# Nanobody mutations against a ubiquitin-like domain-containing protein

The target is a ubiquitin-like domain-containing protein from unclassified Candidatus Epulonipiscium.

Target sequence (possibly a single domain): MKPCEEIIVTIKIVDKGRDIDMELPTFMPWQELNFKILECLQDSMPEEYGSYCKLNAMYKGISLNDDATLASMGIWDGSIIWGTLEHKEEE

Starting nanobody, numbered sequentially along the chain: QVQLQESGGGLVQAGGSLRLSCAASGRTFFLAAMGWFRQAPGKEREFVTAISWKDGSTNYADSVKGRFTISRDNAKNTAYLQMNSLKPEDTAVYYCAGSYSRRLGPEEQYYYWGQGTQVTVSS

Predicted complex (target, then binder):
Amino acid sequence: MKPCEEIIVTIKIVDKGRDIDMELPTFMPWQELNFKILECLQDSMPEEYGSYCKLNAMYKGISLNDDATLASMGIWDGSIIWGTLEHKEEE
Amino acid sequence: QVQLQESGGGLVQAGGSLRLSCAASGRTFFLAAMGWFRQAPGKEREFVTAISWKDGSTNYADSVKGRFTISRDNAKNTAYLQMNSLKPEDTAVYYCAGSYSRRLGPEEQYYYWGQGTQVTVSS
Repeated sequence: MKPCEEIIVTIKIVDKGRDIDMELPTFMPWQELNFKILECLQDSMPEEYGSYCKLNAMYKGISLNDDATLASMGIWDGSIIWGTLEHKEEE
Repeated sequence: QVQLQESGGGLVQAGGSLRLSCAASGRTFFLAAMGWFRQAPGKEREFVTAISWKDGSTNYADSVKGRFTISRDNAKNTAYLQMNSLKPEDTAVYYCAGSYSRRLGPEEQYYYWGQGTQVTVSS
């Protein structure tokens, strides 16, 4: 069975109380994918997301590490992913 | 950043036709659908139509079915709205909008918005 190249997920960003439906590539590693998602949010909502540098995600209680993909995590179309944001100023 | 630019609005007599365009530029990696909303004076903004960038599926408000046709050109990142058999109640500012999801969902799932283009249909 071939996994789909892209799926629609709902990203629930804990800090923002906002649900964002996004069609995401299933084979892109989280290391790359999280930055692309964050860039997109910063482009559309710069006041809300401009100060962040990383999006962390959890699916069914399991964190997506840098090498995880949506496919490798068994994430399907219509799944919910929980997101948290990191500020650049944490150092 | 994604920028949406509408064109093609104007004044037309009832029964006439107009064609609107909406070109997307910039960082469009996740742009998955584009649609049109409209707002008449004194009314809330309402959904008109949308098209998926992935499979070309469309959704139309009942009030425009059979008269309006949405299409796309993925190579140009442009959506087109052909408006035929225009009626005075079609008079509104028409806004192009973009979404991250092909589901053609509700207004709050559209994050990119154009400035709007006026369409006026005289009786």

None of these binders has been made or assayed, so all structures and binding effects are computed predictions.

## The CDR3 loop

Trial 1 combines p.Tyr100Val, p.Arg102Leu and p.Tyr112Phe in the binder's CDR3, and is disfavored by the calculation. Neither this variant nor the starting design docks convincingly, so no contacts explain the difference. The starting design remains the running best.

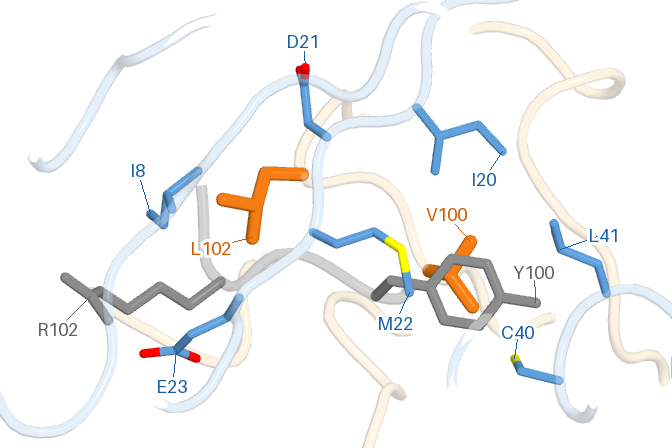
Binder mutations p.Tyr100Val and p.Arg102Leu near target Ile20, Met22 and Glu23, with old side chains gray, new ones orange and target residues blue. In every panel, a dashed line is a polar contact in that particular model; only those that persist from model to model count as bonds in the text.

Trial 2 makes p.Tyr111Phe and p.Tyr112Asp, late in CDR3. The calculation strongly favors the pair, which becomes the running best. A well-defined complex now appears: Phe111 rests against target Arg18, Ile20 and Met45, and Asp112 hydrogen-bonds to target Ser44. A ring without a hydroxyl plausibly suits that largely nonpolar patch, and a small carboxylate suits the serine, though the two effects cannot be separated.

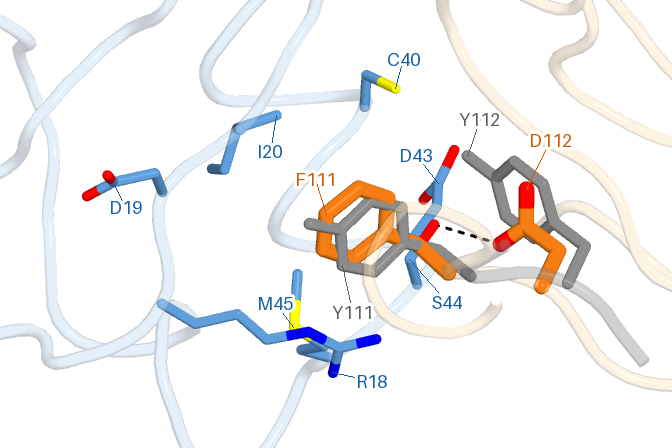
Mutations p.Tyr111Phe and p.Tyr112Asp beside target Arg18, Ile20, Ser44 and Met45.

## The helix face and the Glu23 strand

In trial 3, p.Arg27His in CDR1 accompanies p.Tyr100Arg, and the result is expected to be a much weaker binder. In the running best, Arg27 forms salt bridges with Glu39 and Asp43 on the target helix. Tyr100 lies against target Ile20, Met22 and Cys40, bonds to Ser44, and pairs its backbone with that of Glu23. The variant has no reliable placement, possibly because arginine brings charge into a hydrophobic site.

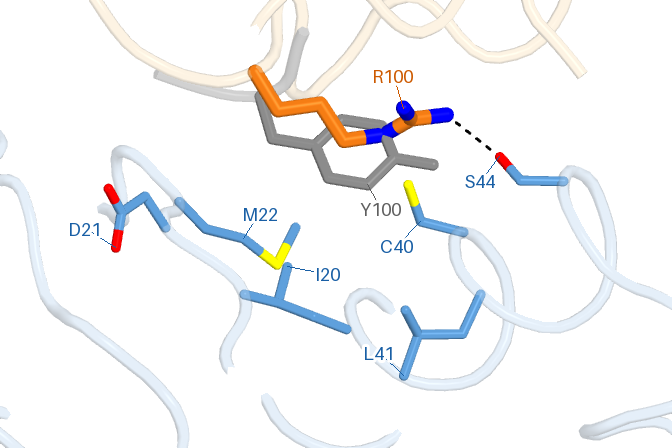
Mutation p.Tyr100Arg among target Ile20, Met22, Cys40 and Ser44.

Trial 4 introduces p.Lys54Tyr in CDR2 with p.Arg102His and p.Phe111Tyr in CDR3, a set heavily disfavored by the calculation. Binder Lys54 and Arg102 ordinarily form salt bridges with target Glu6 and Glu23, respectively. Both positive charges are largely or wholly removed, while a hydroxyl returns to the ring at 111. Any of these changes could explain why a defined complex no longer emerges.

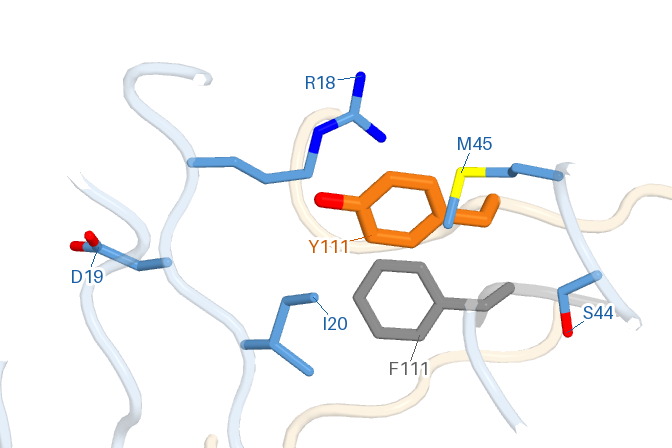
Mutation p.Phe111Tyr facing target Arg18, Ile20 and Met45.

With p.Phe30Glu in CDR1 and p.Tyr100Phe, trial 5 gives what is expected to be a weaker binder. Phe30 spans target Met22, Leu24, Lys36, Ile37 and Cys40, between strand and helix, whereas Glu30 reaches only Cys40. Phe100 keeps the tyrosine's packing and backbone pairing but gives up the Ser44 bond. Binder Arg103 switches from target Asp77 to Asp21, and the backbone bonds from binder Glu108 and Tyr110 to target Arg18 disappear. Replacing a well-packed ring with a charge is the likelier cost.

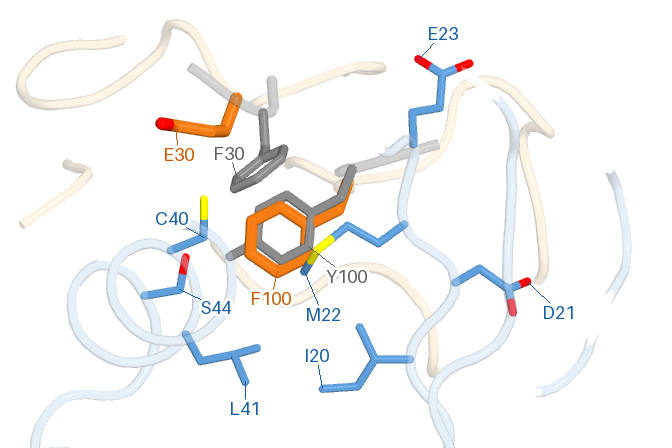
Mutations p.Tyr100Phe and p.Phe30Glu near target Ile20, Met22 and Cys40.

## The Arg18 loop and the interface rim

Trial 6 applies p.Glu108Ser, p.Gln109Ser and p.Phe111Tyr to CDR3, and the calculation disfavors them by a wide margin. In the running best, the Glu108 backbone bonds to target Arg18, and the Gln109 side chain bonds to the backbone of target Asp19 and Asp21. Serine may be too short to stand in for glutamine. As in trial 4, a variant carrying Tyr111 fails to dock with confidence, again alongside other mutations.

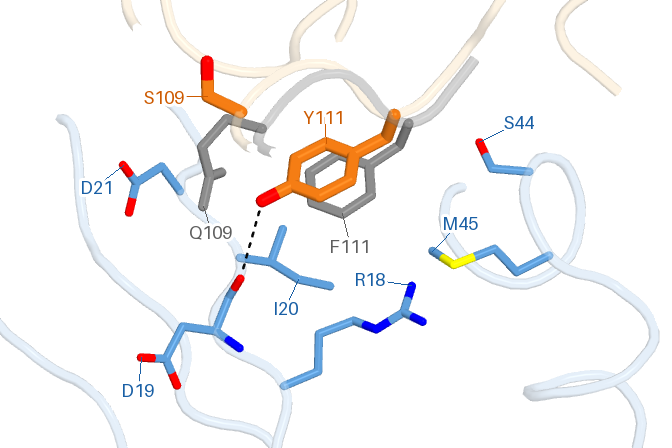
Mutations p.Phe111Tyr and p.Gln109Ser beside target Arg18, Asp19, Ile20 and Asp21.

Trial 7 changes CDR1 through p.Arg27Glu and p.Ala32Asn. A weaker binder is expected. Glu27 makes no lasting contact where arginine paired with target Glu39 and Asp43, and those acids may repel it. Asn32 lies more fully against target Glu23 than alanine does, and binder Phe29 gains target Pro25. However, binder Glu108, Tyr110 and Phe111 all lose their hold on target Arg18.

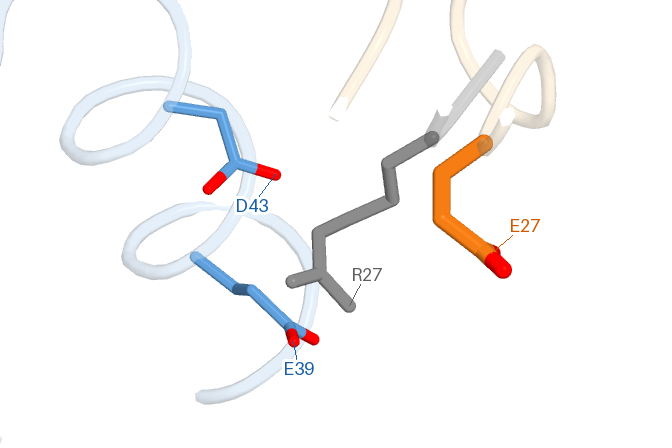
Mutation p.Arg27Glu opposite target Glu39 and Asp43.

Trial 8 pairs p.Trp53Leu in CDR2 with p.Tyr100Phe. This variant is favored by the calculation and becomes the running best. Neither residue at 53 stays in contact with the target. Phe100 retains target Ile20, Met22 and Cys40 and the Glu23 backbone pairing, without the Ser44 bond. The contacts do not explain the gain, but they show that the hydroxyl is dispensable here, which points further toward Glu30 as the liability in trial 5.

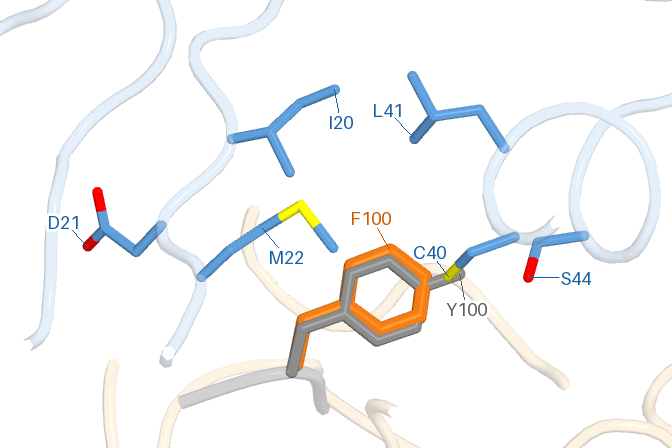
Mutation p.Tyr100Phe among target Ile20, Met22, Cys40 and Ser44.

The CDR3 mutations of trial 9, p.Tyr110His and p.Phe111Trp, are expected to yield a far weaker binder. The Tyr110 backbone bond to target Arg18 and the Phe111 packing give way to an uncertain placement. Tryptophan may be too bulky for the patch formed by target Arg18, Ile20 and Met45, although His110 could also disturb the loop.

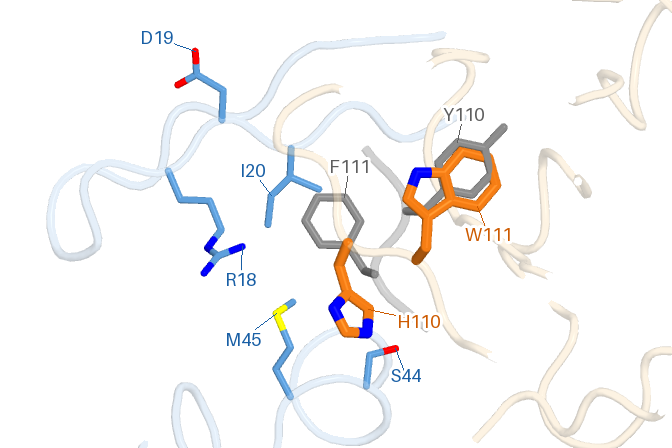
Mutations p.Phe111Trp and p.Tyr110His near target Arg18, Ile20 and Met45.

Trial 10 shortens CDR1 side chains with p.Arg27Ser and p.Ala32Gly, and is strongly disfavored by the calculation. Ser27 replaces the salt bridge to target Asp43 with a hydrogen bond, and Gly32 loses alanine's faint touch on target Glu23. Binder Ser101 shifts from target Asp21 to Ile8. The backbone bonds from binder Gln1 to target Asp43 and from Glu108 to target Arg18 also vanish, so the cost may lie in a wider rearrangement.

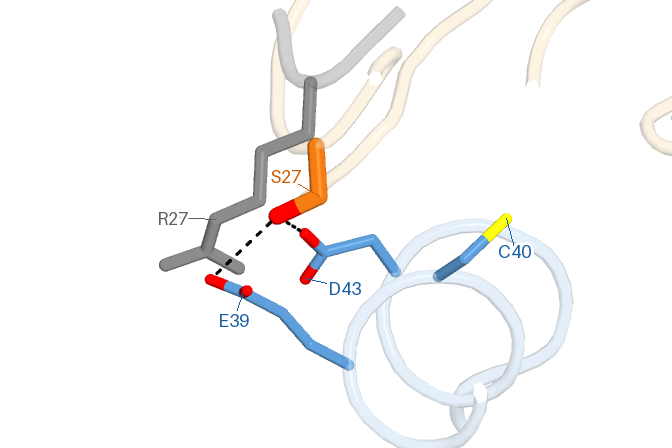
Mutation p.Arg27Ser beside target Glu39, Cys40 and Asp43.

## The hydrophobic contacts and their flanks

For trial 11, p.Phe30Thr in CDR1 joins p.Phe111Arg in CDR3, and a much weaker binder is expected. No dependable complex forms. Threonine is probably too small to bridge target Met22, Leu24 and Ile37 as Phe30 does, and Arg111 would bring a positive charge next to target Arg18.

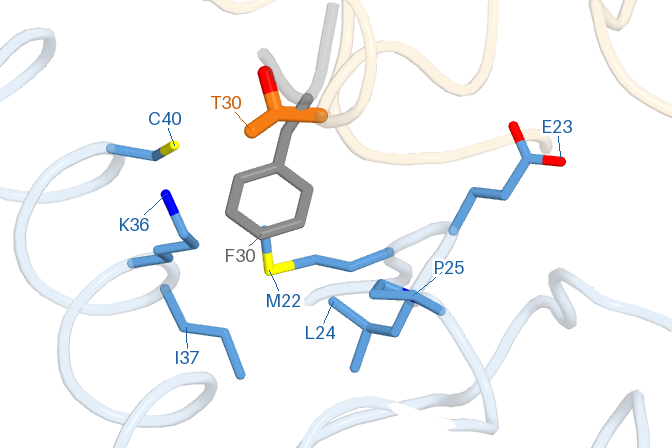
Mutation p.Phe30Thr facing target Met22, Leu24, Lys36, Ile37 and Cys40.

Trial 12 combines p.Arg27Ser and p.Ala32Gly with p.Arg103Leu in CDR3. The calculation sharply disfavors the combination. In the running best, Arg103 leans on target Ile8, a contact that leucine might seem suited to keep. Yet the CDR1 pair alone still docks in trial 10, whereas this variant has no clear placement, suggesting that the arginine's length or charge helps position the binder.

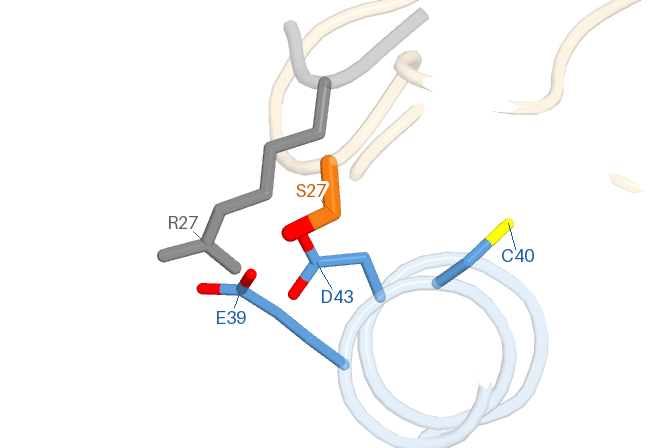
Mutation p.Arg27Ser near target Glu39, Cys40 and Asp43.

Trial 13 alters CDR3 with p.Pro106Ser, p.Gln109Gly and p.Asp112Tyr, and is expected to be a considerably weaker binder. Position 106 stays clear of the target either way. Gly109 cannot supply glutamine's bonds to the backbone of target Asp19 and Asp21, and Tyr112 merely rests against target Ser44. Binder Phe29 gains target Met28, but Glu108, Tyr110 and Phe111 all release target Arg18. Removing a proline and adding a glycine may also loosen the loop.

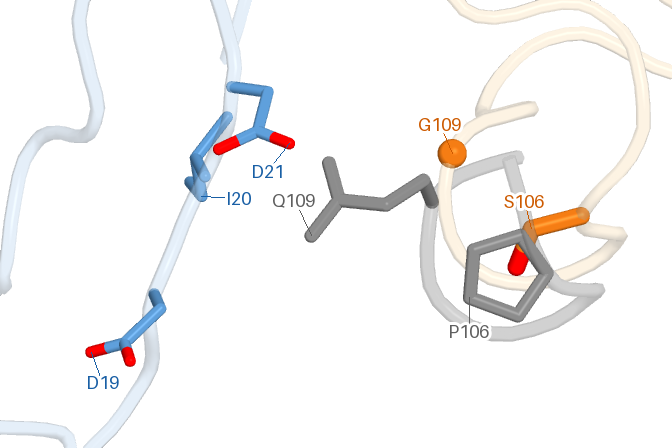
Mutations p.Gln109Gly and p.Pro106Ser near target Asp19, Ile20 and Asp21.

## The polar edges

In trial 14, p.Lys54Leu in CDR2 comes with p.Glu108Asp in CDR3, and the pair is markedly disfavored by the calculation. Leu54 still touches target Glu23 but cannot form lysine's salt bridge with Glu6. Asp108 only grazes target Arg18, and the backbone bonds to that residue from binder positions 108 and 110 are both lost.

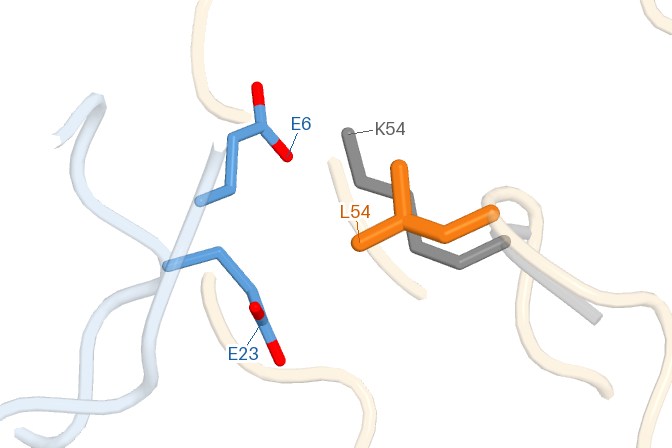
Mutation p.Lys54Leu beside target Glu6 and Glu23.

Trial 15 makes the conservative CDR3 changes p.Glu108Asp and p.Asp112Asn. The variant is expected to be a much weaker binder. Asn112 preserves the hydrogen bond to target Ser44, but the same backbone bonds to target Arg18 disappear as in trial 14. The shared Asp108 is therefore the likely cause of that loss, perhaps by altering the loop's shape. Removing the charge at 112 may contribute to the outcome as well.

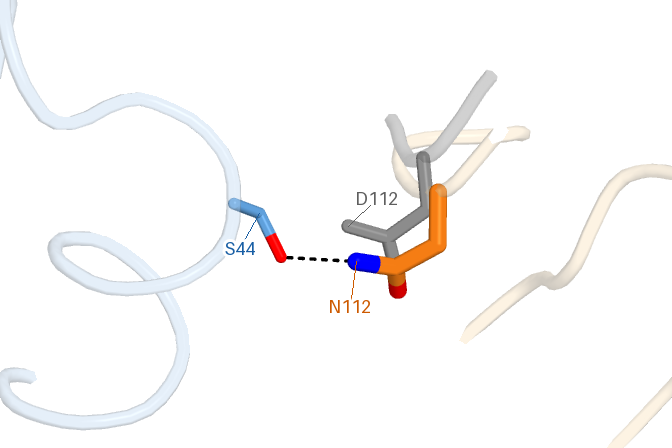
Mutation p.Asp112Asn next to target Ser44.

## The target strands and the helix

Trial 16 brings together p.Lys54Arg in CDR2 with p.Phe100Val and p.Arg103Ile in CDR3, and the calculation weighs heavily against it. The binder no longer settles in a defined position. Arg54 retains the charge that pairs with target Glu6, but valine probably underfills the space among target Ile20, Met22 and Cys40. Ile103, like Leu103 earlier, puts a shorter, uncharged side chain in place of the arginine at target Ile8.

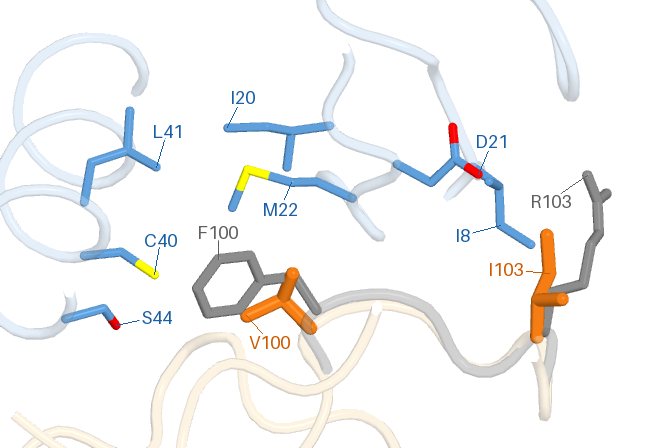
Mutations p.Phe100Val and p.Arg103Ile near target Ile8, Ile20, Met22 and Cys40.

Trial 17 combines p.Arg27Ser and p.Ala32Gly with p.Ser99Ala in CDR3. It is expected to be a stronger binder and becomes the running best. Ser27 just brushes target Asp43, and neither Gly32 nor Ala99 maintains a target contact. Binder Ser101 leaves target Asp21 to lie against Ile8, Met22 and Glu23, while Lys54 moves off Glu23.

Only p.Ser99Ala distinguishes this variant from trial 10, so it accounts for the reversal in this background. The bond from Glu108 to target Arg18 now survives, suggesting that alanine acts indirectly, through the conformation of CDR3. The Arg27 salt bridge is evidently not required.

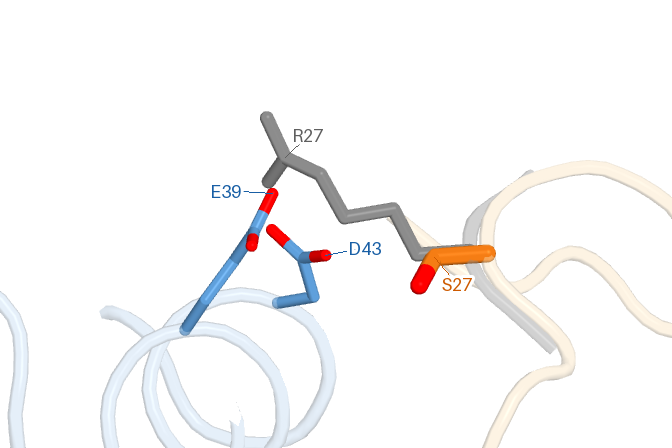
Mutation p.Arg27Ser opposite target Glu39 and Asp43.

Trial 18 makes p.Phe30Met in CDR1 with p.Phe100Tyr and p.Asp112Tyr in CDR3, and is strongly disfavored by the calculation. Met30 keeps target Met22, Leu24 and Cys40 but loses Lys36 and Ile37. Tyr100 adds packing against target Leu41 and hydrogen bonds to Ser44 and the Cys40 backbone, and binder Lys54 regains target Glu23. Tyr112 again touches target Ser44 without bonding to it. The added contacts apparently cannot offset the losses at 30 and 112.

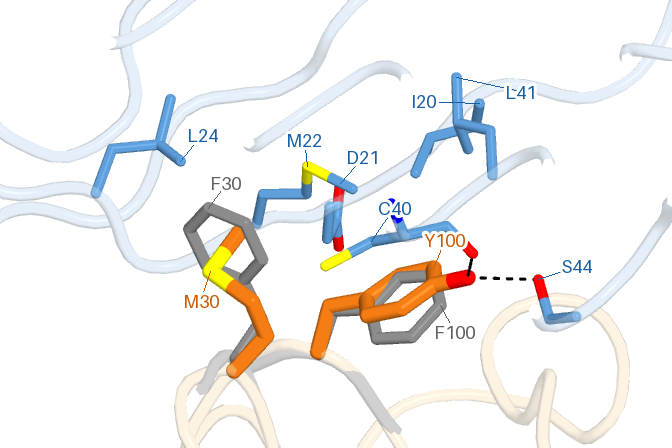
Mutations p.Phe100Tyr and p.Phe30Met among target Met22, Leu24, Cys40, Leu41 and Ser44.

With p.Arg102Ile and p.Arg103Asn in CDR3, trial 19 is expected to produce a far weaker binder. In the running best, Arg102 holds target Glu23 through a salt bridge and a backbone bond, while Arg103 rests on target Ile8 and pairs with Asp21. Without these charges the placement becomes uncertain, consistent with an acidic strand that prefers basic partners.

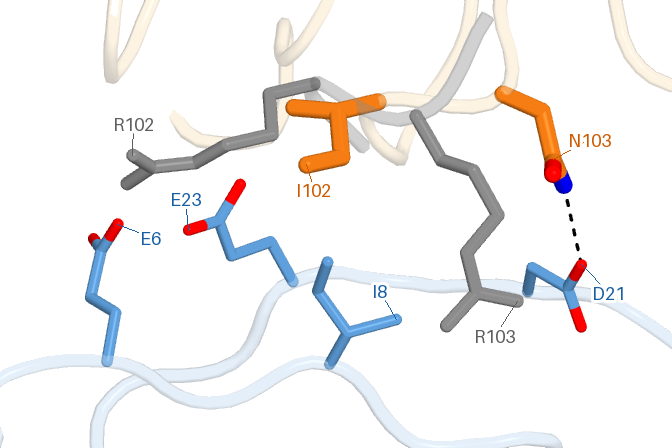
Mutations p.Arg102Ile and p.Arg103Asn facing target Glu6, Ile8, Asp21 and Glu23.

## The whole interface

The best design overall comes from trial 17 and carries p.Arg27Ser, p.Ala32Gly, p.Trp53Leu, p.Ser99Ala, p.Tyr100Phe, p.Tyr111Phe and p.Tyr112Asp. It has a confidently modelled interface and is expected to be a far stronger binder than the starting nanobody.

Final sequence: QVQLQESGGGLVQAGGSLRLSCAASGSTFFLGAMGWFRQAPGKEREFVTAISLKDGSTNYADSVKGRFTISRDNAKNTAYLQMNSLKPEDTAVYYCAGAFSRRLGPEEQYFDWGQGTQVTVSS

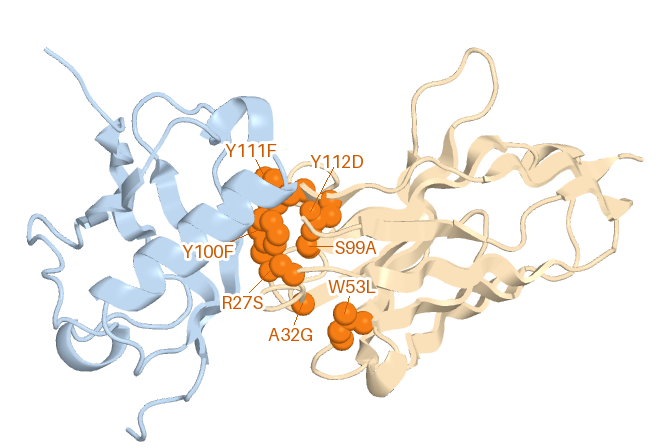
The final complex, with the target pale blue, the binder pale orange and side chains that differ from the start as orange spheres.

The predictions favor phenylalanines across the target's hydrophobic surface: binder Phe30 against Met22, Leu24 and the helix, Phe100 against Ile20, Met22 and Cys40, and Phe111 against Arg18, Ile20 and Met45. Tyrosine is also compatible with position 100.

Around these rings, they favor basic residues at binder positions 54, 102 and 103, facing target Glu6, Glu23 and Asp21. Glu108, Gln109 and Tyr110 secure the target stretch from Arg18 to Asp21 through bonds involving backbone atoms, and Asp112 pairs with target Ser44. Alanine is preferred to serine at 99, at least alongside Ser27 and Gly32.

The predictions argue against small or charged replacements for the rings, tyrosine or tryptophan at 111, neutralizing the basic residues, shortening 108 or 109, and an acid at 27. Because these mutations occur in combinations, their individual costs remain inferences.